The target is an excisionase family DNA-binding protein from Micrococcaceae.

Target sequence: MATPTLTPRDAARQAADLVQSARSLAIDGREIPLSDELKDGLRELLRHIAAGDEVDVVARPEYLSTQQAAEILRVSRPTLVKMLDEGLIRYERPGTHRRIPKQALEEYLVAEAQARKQALEDLAETFDSELPDEVVSTR

Starting nanobody, numbered sequentially along the chain: QLQLVESGGGLVQAGGSLRLSCTASGSAMVMGWFRQGPGKEREFVAVIFYLGGVTYYVDSVKGRFTISRDNAKNTLYLQMNSLKSEDTAVYYCAARSPYDGGKTYWGKGTRVTVSS

Modelled complex:
């Protein structure tokens, strides 16, 4: 009696079902957590493969309007436009309207967090030649 | 590449006040002040961020110094009150851009002397 062997489409169908309830994916023994976003993308791809569909994968950057980016940063739209014009956040202008790649906004926030970490390290460096029992404030 | 020009340094009596300014050739994600006293290494004084005006100060100046910025003029300020002799130093303006690999741009400095 031969051991059952999954066809590629049957394997894709089974994988789609497993991904639906999974918390992680193991690839050659390496475990990777599955976010809801990753699960949805994997299930959609696997469902089409299981159905025998021809699949093209297209990456489209998410863009924000100036108003949307300003709302995320909690600044006025004129302030956001000034930041763009001054090169603090990269943007595109394919026509008459500015659009901001969501990644550009995320890069700005990551860079700002790194600068904050550096400022705290600079502060600790100034303080570390003294080993006080409590926090000392000069005012 | 940012260029930074400080001004406002001078001689002032202990207990007095002084306001430093730094004009930048463009916008910076974060700007700050460092100082180098006689025979000492350069030390952090204060920093202010473009977004939200978040500030950090070294403990020795808290309550006496106020950092601020005018983003419309690309200008950084340091209001120094209740000055002490240990505040005597060359004060340097510093700035960083999000796209310059973490490079810090420096001004040439402005001298502050606090006499007793």
């Amino acid at each position: 009696m031969a051991t059952p062997t999954l066809t590629p489409r049957d394997a894709a169908r089974q994988a789609a079902d497993l991904v639906q309830s999974a918390r992680s994916l193991a690839i050659d023994g390496r475990e990777i957590p599955l976010s809801d976003e990753l699960k949805d993308g994997l299930r959609e791809l696997l469902r089409h493969i299981a159905a025998g569909d021809e699949v093209d994968v297209v990456a489209r950057p998410e863009y924000l309007s100036t108003q949307q980016a300003a709302e995320i940063l909690r600044v006025s739209r004129p302030t956001l436009v000034k930041m763009l014009d001054e090169g603090l956040i990269r943007y595109e202008r394919p026509g008459t309207h500015r659009r901001i790649p969501k990644q550009a906004l995320e890069e700005y926030l990551v860079a700002e967090a790194q600068a904050r970490k550096q400022a705290l390290e600079d502060l600790a460096e100034t303080f570390d030649s003294e080993l006080p029992d409590e926090v000392v404030s000069t005012r | 590449q940012l260029q930074l020009v400080e001004s406002g340094g001078g001689l002032v009596q202990a207990g007095g006040s002084l306001r430093l300014s730094c004009t930048a050739s463009g916008s910076a994600m974060v700007m700050g002040w460092f100082r180098q006293g006689p025979g000492k290494e350069r030390e952090f004084v204060a920093v202010i961020f473009y977004l939200g005006g978040v500030t950090y100060y070294v403990d020795s100046v808290k309550g006496r110094f106020t950092i601020s910025r005018d983003n419309a003029k690309n200008t950084l300020y340091l209001q120094m009150n209740s000055l002490k002799s240990e505040d005597t130093a060359v004060y340097y303006c510093a700035a960083r851009s999000p796209y310059d690999g973490g490079k810090t741009y420096w001004g040439k400095g402005t001298r502050v002397t606090v006499s007793s």

All structures and binding effects described here are computed predictions that would need to be confirmed by experiment.

Trial 1 makes the mutation L51V in the binder's CDR2 loop, and the variant ranks better than the starting design. Leu51 lies against target Leu73, Met83 and Tyr108; the shorter valine keeps the last two and meets Val75 in place of Leu73. A compact branched side chain may fit this hydrophobic patch more easily. The variant becomes the current lead.

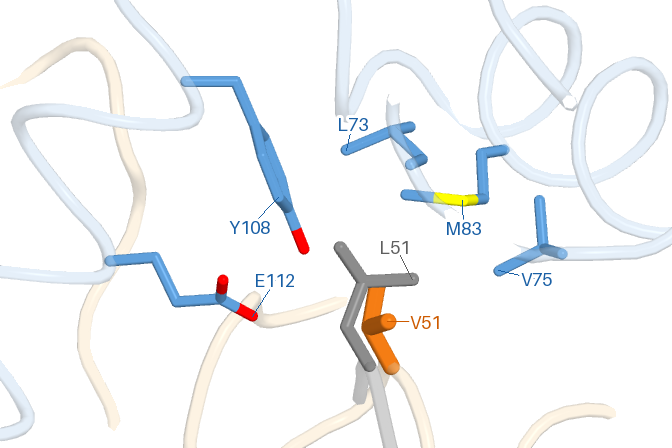
L51V beside target Leu73, Val75, Met83 and Tyr108, with the old side chain gray, the new one orange and target residues blue. Dashes in these pictures mark polar contacts in a single prediction; the discussion ignores those that don't recur across predictions.

Trial 2 combines S27T+Y56F+R96Y+Y99W and comes out far behind in the prediction. In the current lead, binder Ser27 and Tyr56 hydrogen-bond to target Glu86 and Arg116, respectively. In CDR3, Arg96 rests against target Gln118, and Tyr99 bonds to the backbone of target Arg90. The variant cannot be placed reliably. Removing two tyrosine hydroxyls could cost hydrogen bonds, but no single mutation can be blamed.

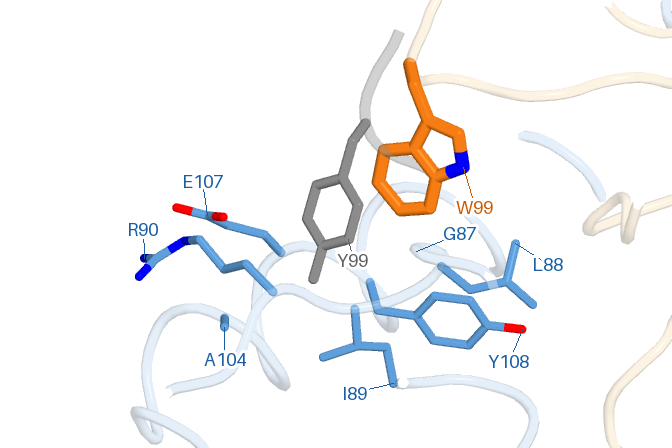
Y99W with target Gly87, Leu88, Ile89 and Arg90.

Y50W, in CDR2, ranks worse than the current lead in trial 3. Tyr50 contacts target Met83 and Leu88 and hydrogen-bonds to Glu86. Tryptophan spreads further, reaching target Thr79 and Lys82, but gives up that bond. The pose shifts, and binder Pro98 leaves target Leu88. A polar partner for Glu86 seems to be worth more here than a larger ring.

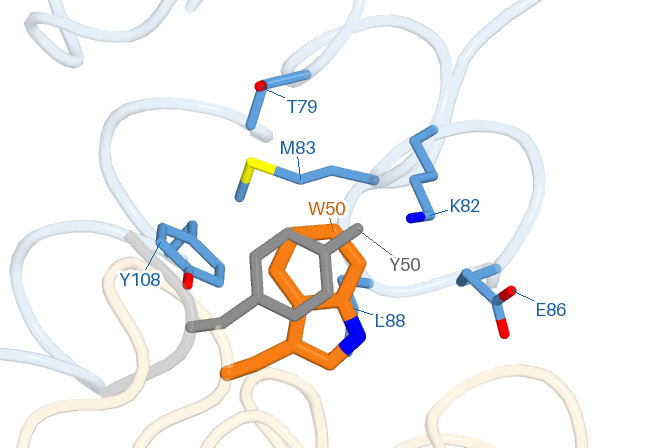
Y50W with target Thr79, Lys82, Met83, Glu86 and Leu88.

Trial 4 places V30N in CDR1 and comes out behind. Valine and asparagine both only graze target Ala115, yet the binder moves and its Tyr56 loses the hydrogen bond to target Arg116. The direct contact does not explain the result, which may reflect a change in how the loop sits.

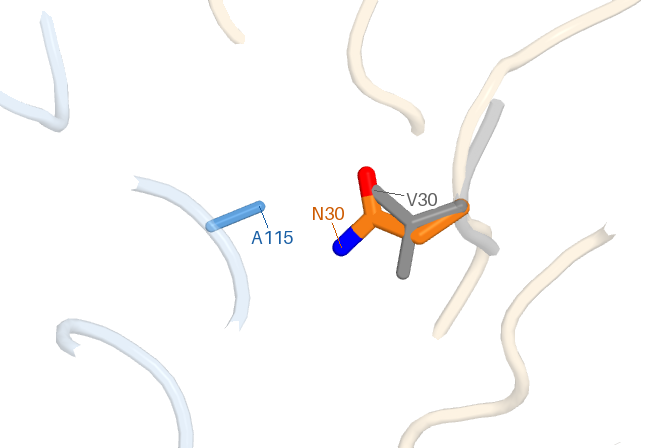
V30N next to target Ala115.

In trial 5, S27A+M29I+Y50R+V51L ranks better. Binder Arg50 forms a salt bridge with target Glu86 where tyrosine offered a neutral hydrogen bond, and it still touches Leu88. In CDR1, Ala27 stays against target Glu86 and Leu88 without serine's hydrogen bond, while Ile29 keeps target Ala111 and Glu112 but not Tyr108. The restored Leu51 meets target Leu73, Met83 and Glu112.

The pose also shifts, bringing binder Phe49 onto target Ala119 and giving binder Tyr99 a hydrogen bond to the backbone of target Gly87. The new charge pair is a plausible source of the gain, although the four effects cannot be separated here. All four mutations carry forward into the current lead.

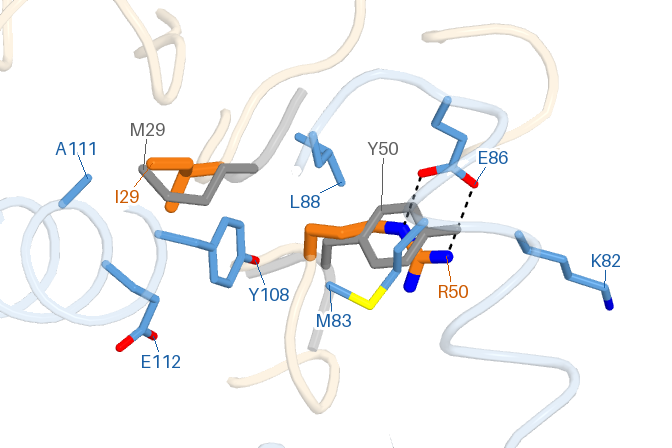
M29I and Y50R with target Glu86, Leu88, Tyr108, Ala111 and Glu112.

Trial 6 tests I29F, which ranks far worse than the current lead. Ile29 sits against Ala111 and Glu112 on a target helix, whereas the phenylalanine variant has no dependable binding mode. Both flexible methionine and branched isoleucine are accommodated here, so a rigid aromatic ring may be too bulky for the space.

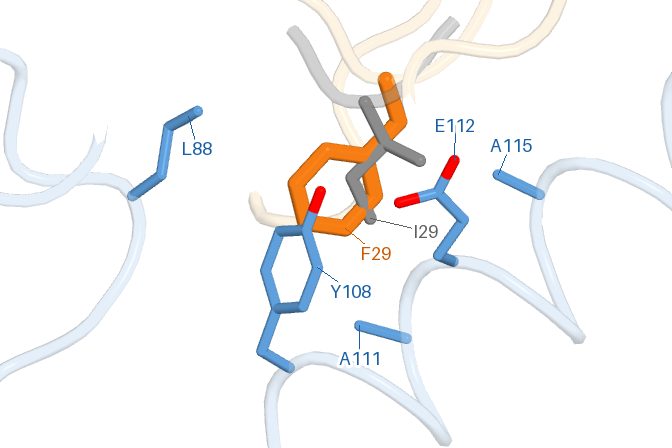
I29F with target Tyr108, Ala111 and Glu112.

The neighboring CDR1 mutation A28I, in trial 7, comes out far behind. Ala28 makes only glancing contact with target Leu88, and with isoleucine the model no longer settles on a complex. So light a contact says little about the cause, but a larger, beta-branched residue could crowd the loop or alter its backbone.

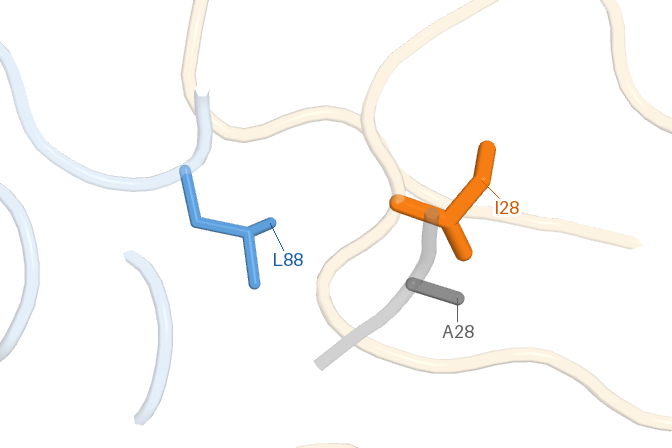
A28I next to target Leu88.

Trial 8 introduces A27K+I29L+F49Y+V54I, and the result ranks far worse. In the current lead, binder Phe49 lies along the target helix at Glu112, Ala115, Arg116 and Ala119, and binder Ala27 sits against target Glu86 and Leu88. The variant's placement is too uncertain to assign contacts. An added hydroxyl at 49 or a long lysine at 27 might disturb the fit, as might the reshaped aliphatic side chains at 29 and 54.

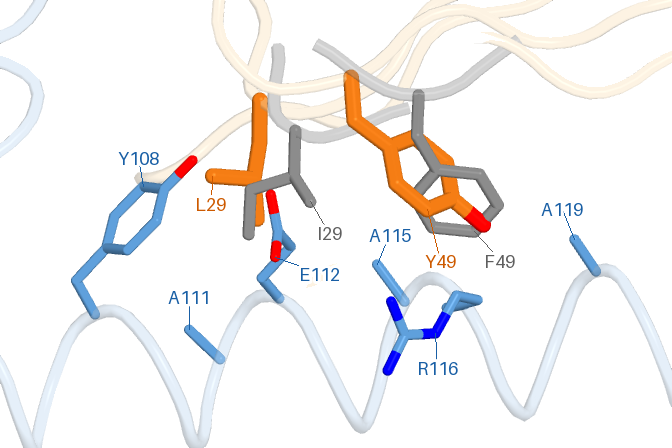
I29L and F49Y with target Ala111, Glu112, Ala115, Arg116 and Ala119.

With V54R in CDR2, trial 9 ranks about level with the current lead. Val54 only brushes target Arg116, and the new arginine puts a second positive charge close to it. The expected repulsion brings no evident penalty, perhaps because side chains at the rim of an interface can turn toward solvent. Val54 is retained.

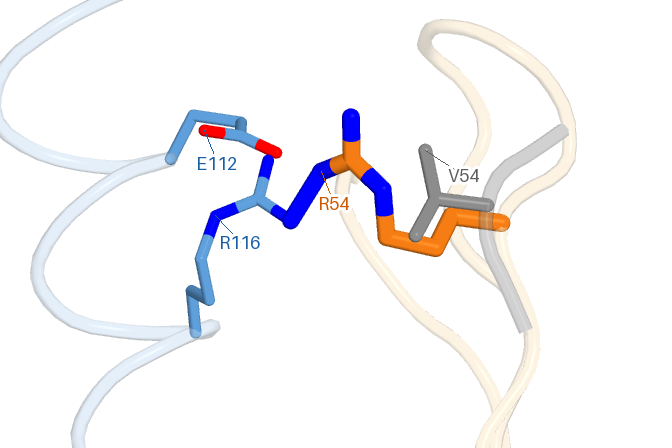
V54R with target Glu112 and Arg116.

Trial 10, R50L, falls far behind in the prediction. Binder Arg50 pairs with target Glu86 and leans on Leu88. Leucine could in principle supply the nonpolar contact but cannot form the salt bridge, and no reliable complex emerges. As with tryptophan at this position, losing the polar link to Glu86 is a likely cause.

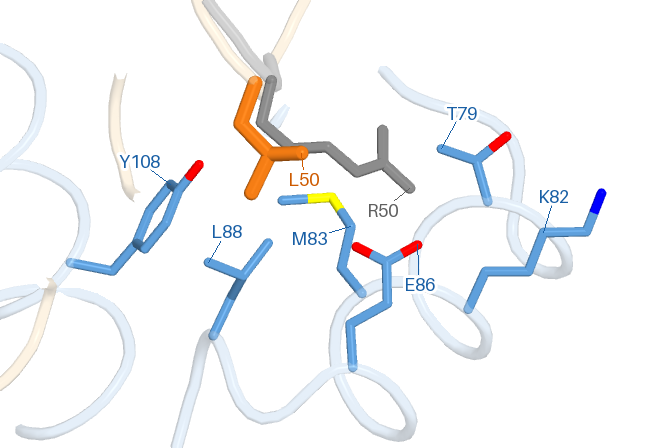
R50L laid onto the current lead's pose, with target Met83, Glu86 and Leu88.

Trial 11 joins L51T+V54Y+R96Y+P98I and ranks far worse. The mutations alter binder Leu51 at the hydrophobic patch around target Met83, Val54 at the rim, Arg96 against target Ala115 and Gln118, and Pro98 against target Leu88. The new contacts cannot be determined. Added polarity at 51 and the loss of proline's constraint on CDR3 are among several possible explanations.

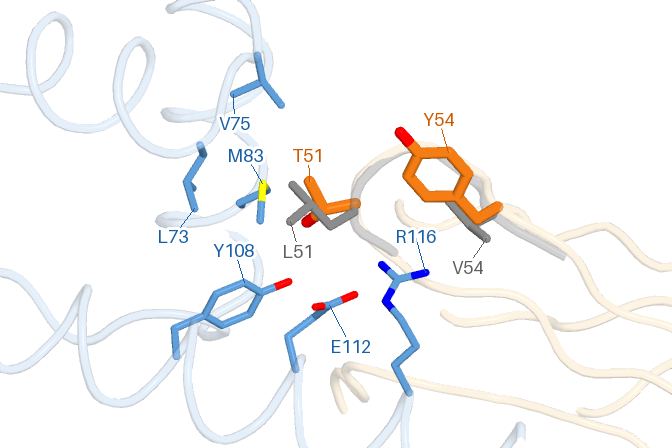
L51T and V54Y laid onto the current lead's pose, with target Leu73, Met83 and Arg116.

A28E+I29V+L51F+Y56Q comes out far behind in trial 12. The set replaces binder Tyr56, which hydrogen-bonds to target Arg116 and touches Leu120. It also puts a charge at binder position 28, shortens residue 29 and enlarges residue 51. With no trustworthy model of the complex, the loss cannot be divided among these changes.

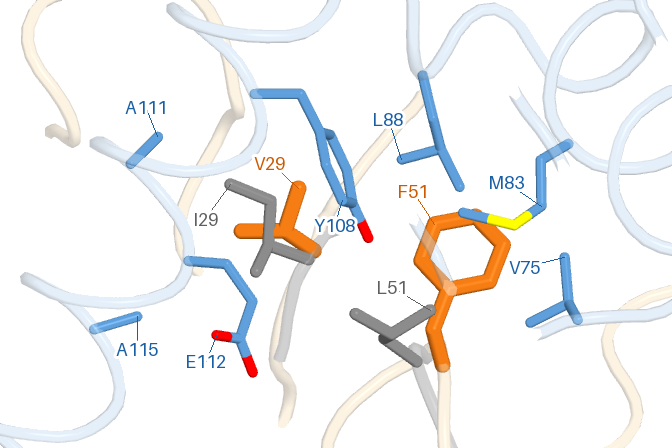
L51F and I29V laid onto the current lead's pose, with target Met83, Tyr108 and Glu112.

Trial 13 applies V30L+V47L+L51I+Y99S, which ranks far worse. In the current lead, binder Tyr99 hydrogen-bonds to the backbone of target Gly87, Leu88 and Ile89, while binder Val30 and Val47 hardly reach the target. The variant finds no well-defined position. Serine keeps a hydroxyl but is probably too short to deliver it to that loop, though the other three mutations may also contribute.

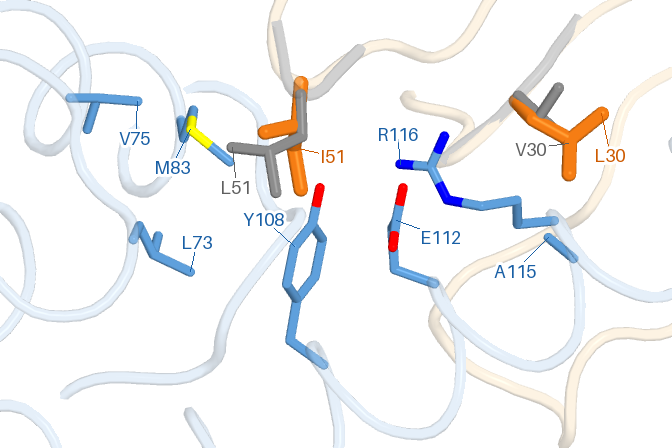
L51I and V30L laid onto the current lead's pose, with target Leu73, Met83 and Ala115.

In trial 14, L51W alone ranks far worse. Leu51 fits among target Leu73, Met83 and Glu112, and the tryptophan variant cannot be docked with confidence. Together with valine's advantage in trial 1, this suggests a site with room for a modest aliphatic group but not an indole ring.

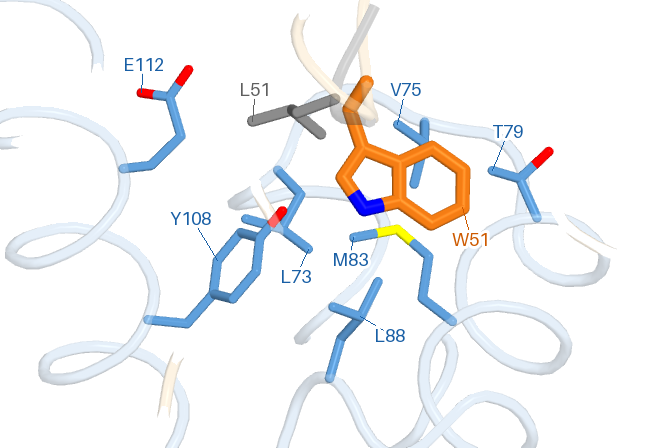
L51W laid onto the current lead's pose, with target Leu73, Val75, Met83 and Tyr108.

R50G puts trial 15 far behind the current lead. Glycine removes the side chain that engages target Glu86 and Leu88, and the binding mode becomes uncertain. It may also loosen CDR2, but the similar result with leucine points to the missing salt bridge as a shared cause.

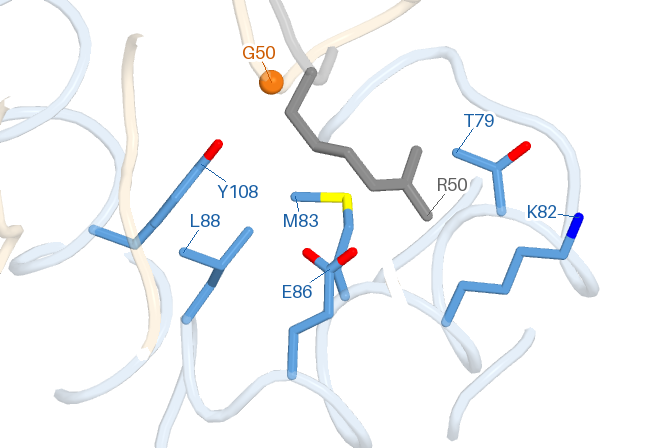
R50G with target Met83, Glu86 and Leu88.

Trial 16 places G101P in CDR3 and comes out ahead. Gly101 has no consistent contact with the target, whereas proline rests on target Ala111, and binder Tyr99 regains contact with target Leu88. The proline ring adds nonpolar surface and restricts the backbone, which may hold the loop in a suitable shape. This variant becomes the current lead.

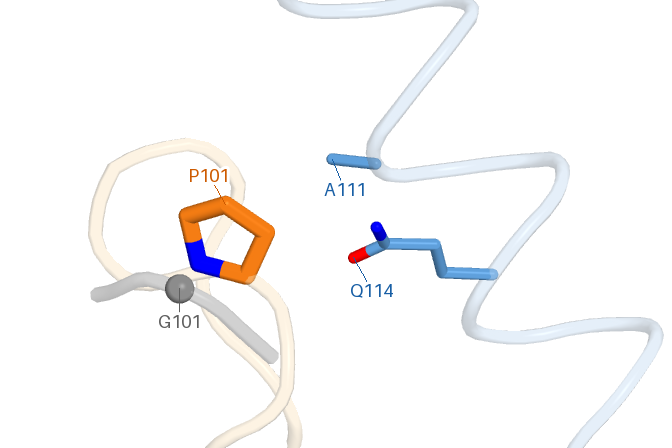
G101P with target Ala111 and Gln114.

V30S ranks better in trial 17 and is carried forward. Like valine, serine only skims target Ala115, but the adjacent binder Ile29 now reaches target Tyr108. The benefit therefore appears indirect. Since asparagine ranks worse here in an earlier background, small size is a likelier explanation than polarity alone.

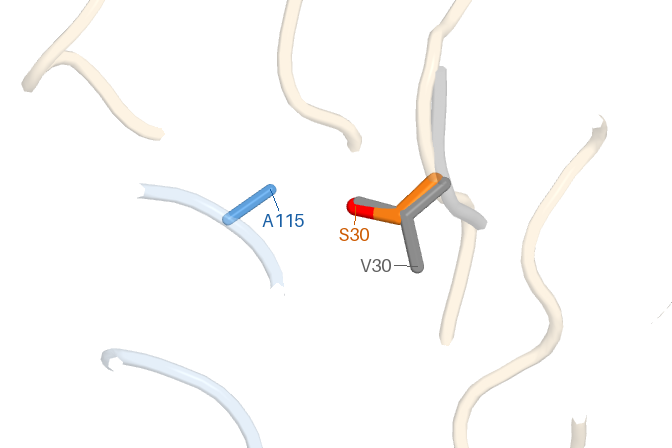
V30S next to target Ala115.

Trial 18, Y99F, leaves the ranking essentially unchanged. Tyr99 hydrogen-bonds to the target backbone from Gly87 through Arg90 and lies against Gly87 and Leu88; phenylalanine keeps only the contact with Gly87. The lost contacts do not account for the tie, so the hydroxyl may contribute less than its bonds suggest. The current lead keeps Tyr99.

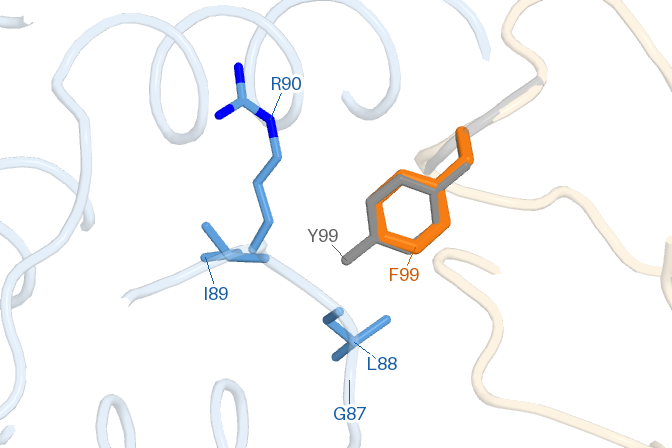
Y99F with target Gly87, Leu88, Ile89 and Arg90.

The best design overall is that of trial 17, which differs from the start by S27A+M29I+V30S+Y50R+G101P. It ranks far better than the starting nanobody, and its interface is predicted with confidence.

Final sequence: QLQLVESGGGLVQAGGSLRLSCTASGAAISMGWFRQGPGKEREFVAVIFRLGGVTYYVDSVKGRFTISRDNAKNTLYLQMNSLKSEDTAVYYCAARSPYDPGKTYWGKGTRVTVSS

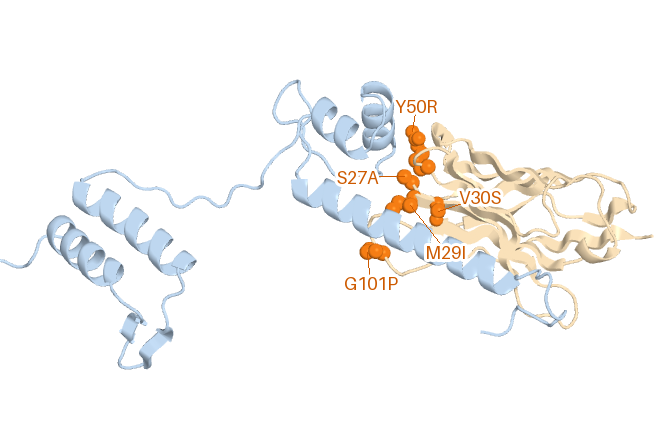
The final complex, with the target pale blue, the binder pale orange and the side chains that differ from the start as orange spheres.

Against this target, the predictions favor a binder that gives target Glu86 a polar partner while covering the nonpolar surface around Met83, Leu88 and the helix that runs from Tyr108. Binder position 50 supplies that partner, with arginine in the best design. Position 51 suits a modest aliphatic residue, valine or leucine. CDR1 does best with small residues at 27, 28 and 30 around an aliphatic Ile29, and CDR3 benefits from proline at 101, facing target Ala111.

Binder Phe49, Tyr56 and Arg96 line the target helix in the model, and Pro98 meets target Leu88, although none is tested alone. Position 99 accepts tyrosine or phenylalanine beside the target loop, and position 54 tolerates arginine. The predictions disfavor leucine, glycine or tryptophan at 50, asparagine at 30, and added bulk in the form of isoleucine at 28, phenylalanine at 29 or tryptophan at 51.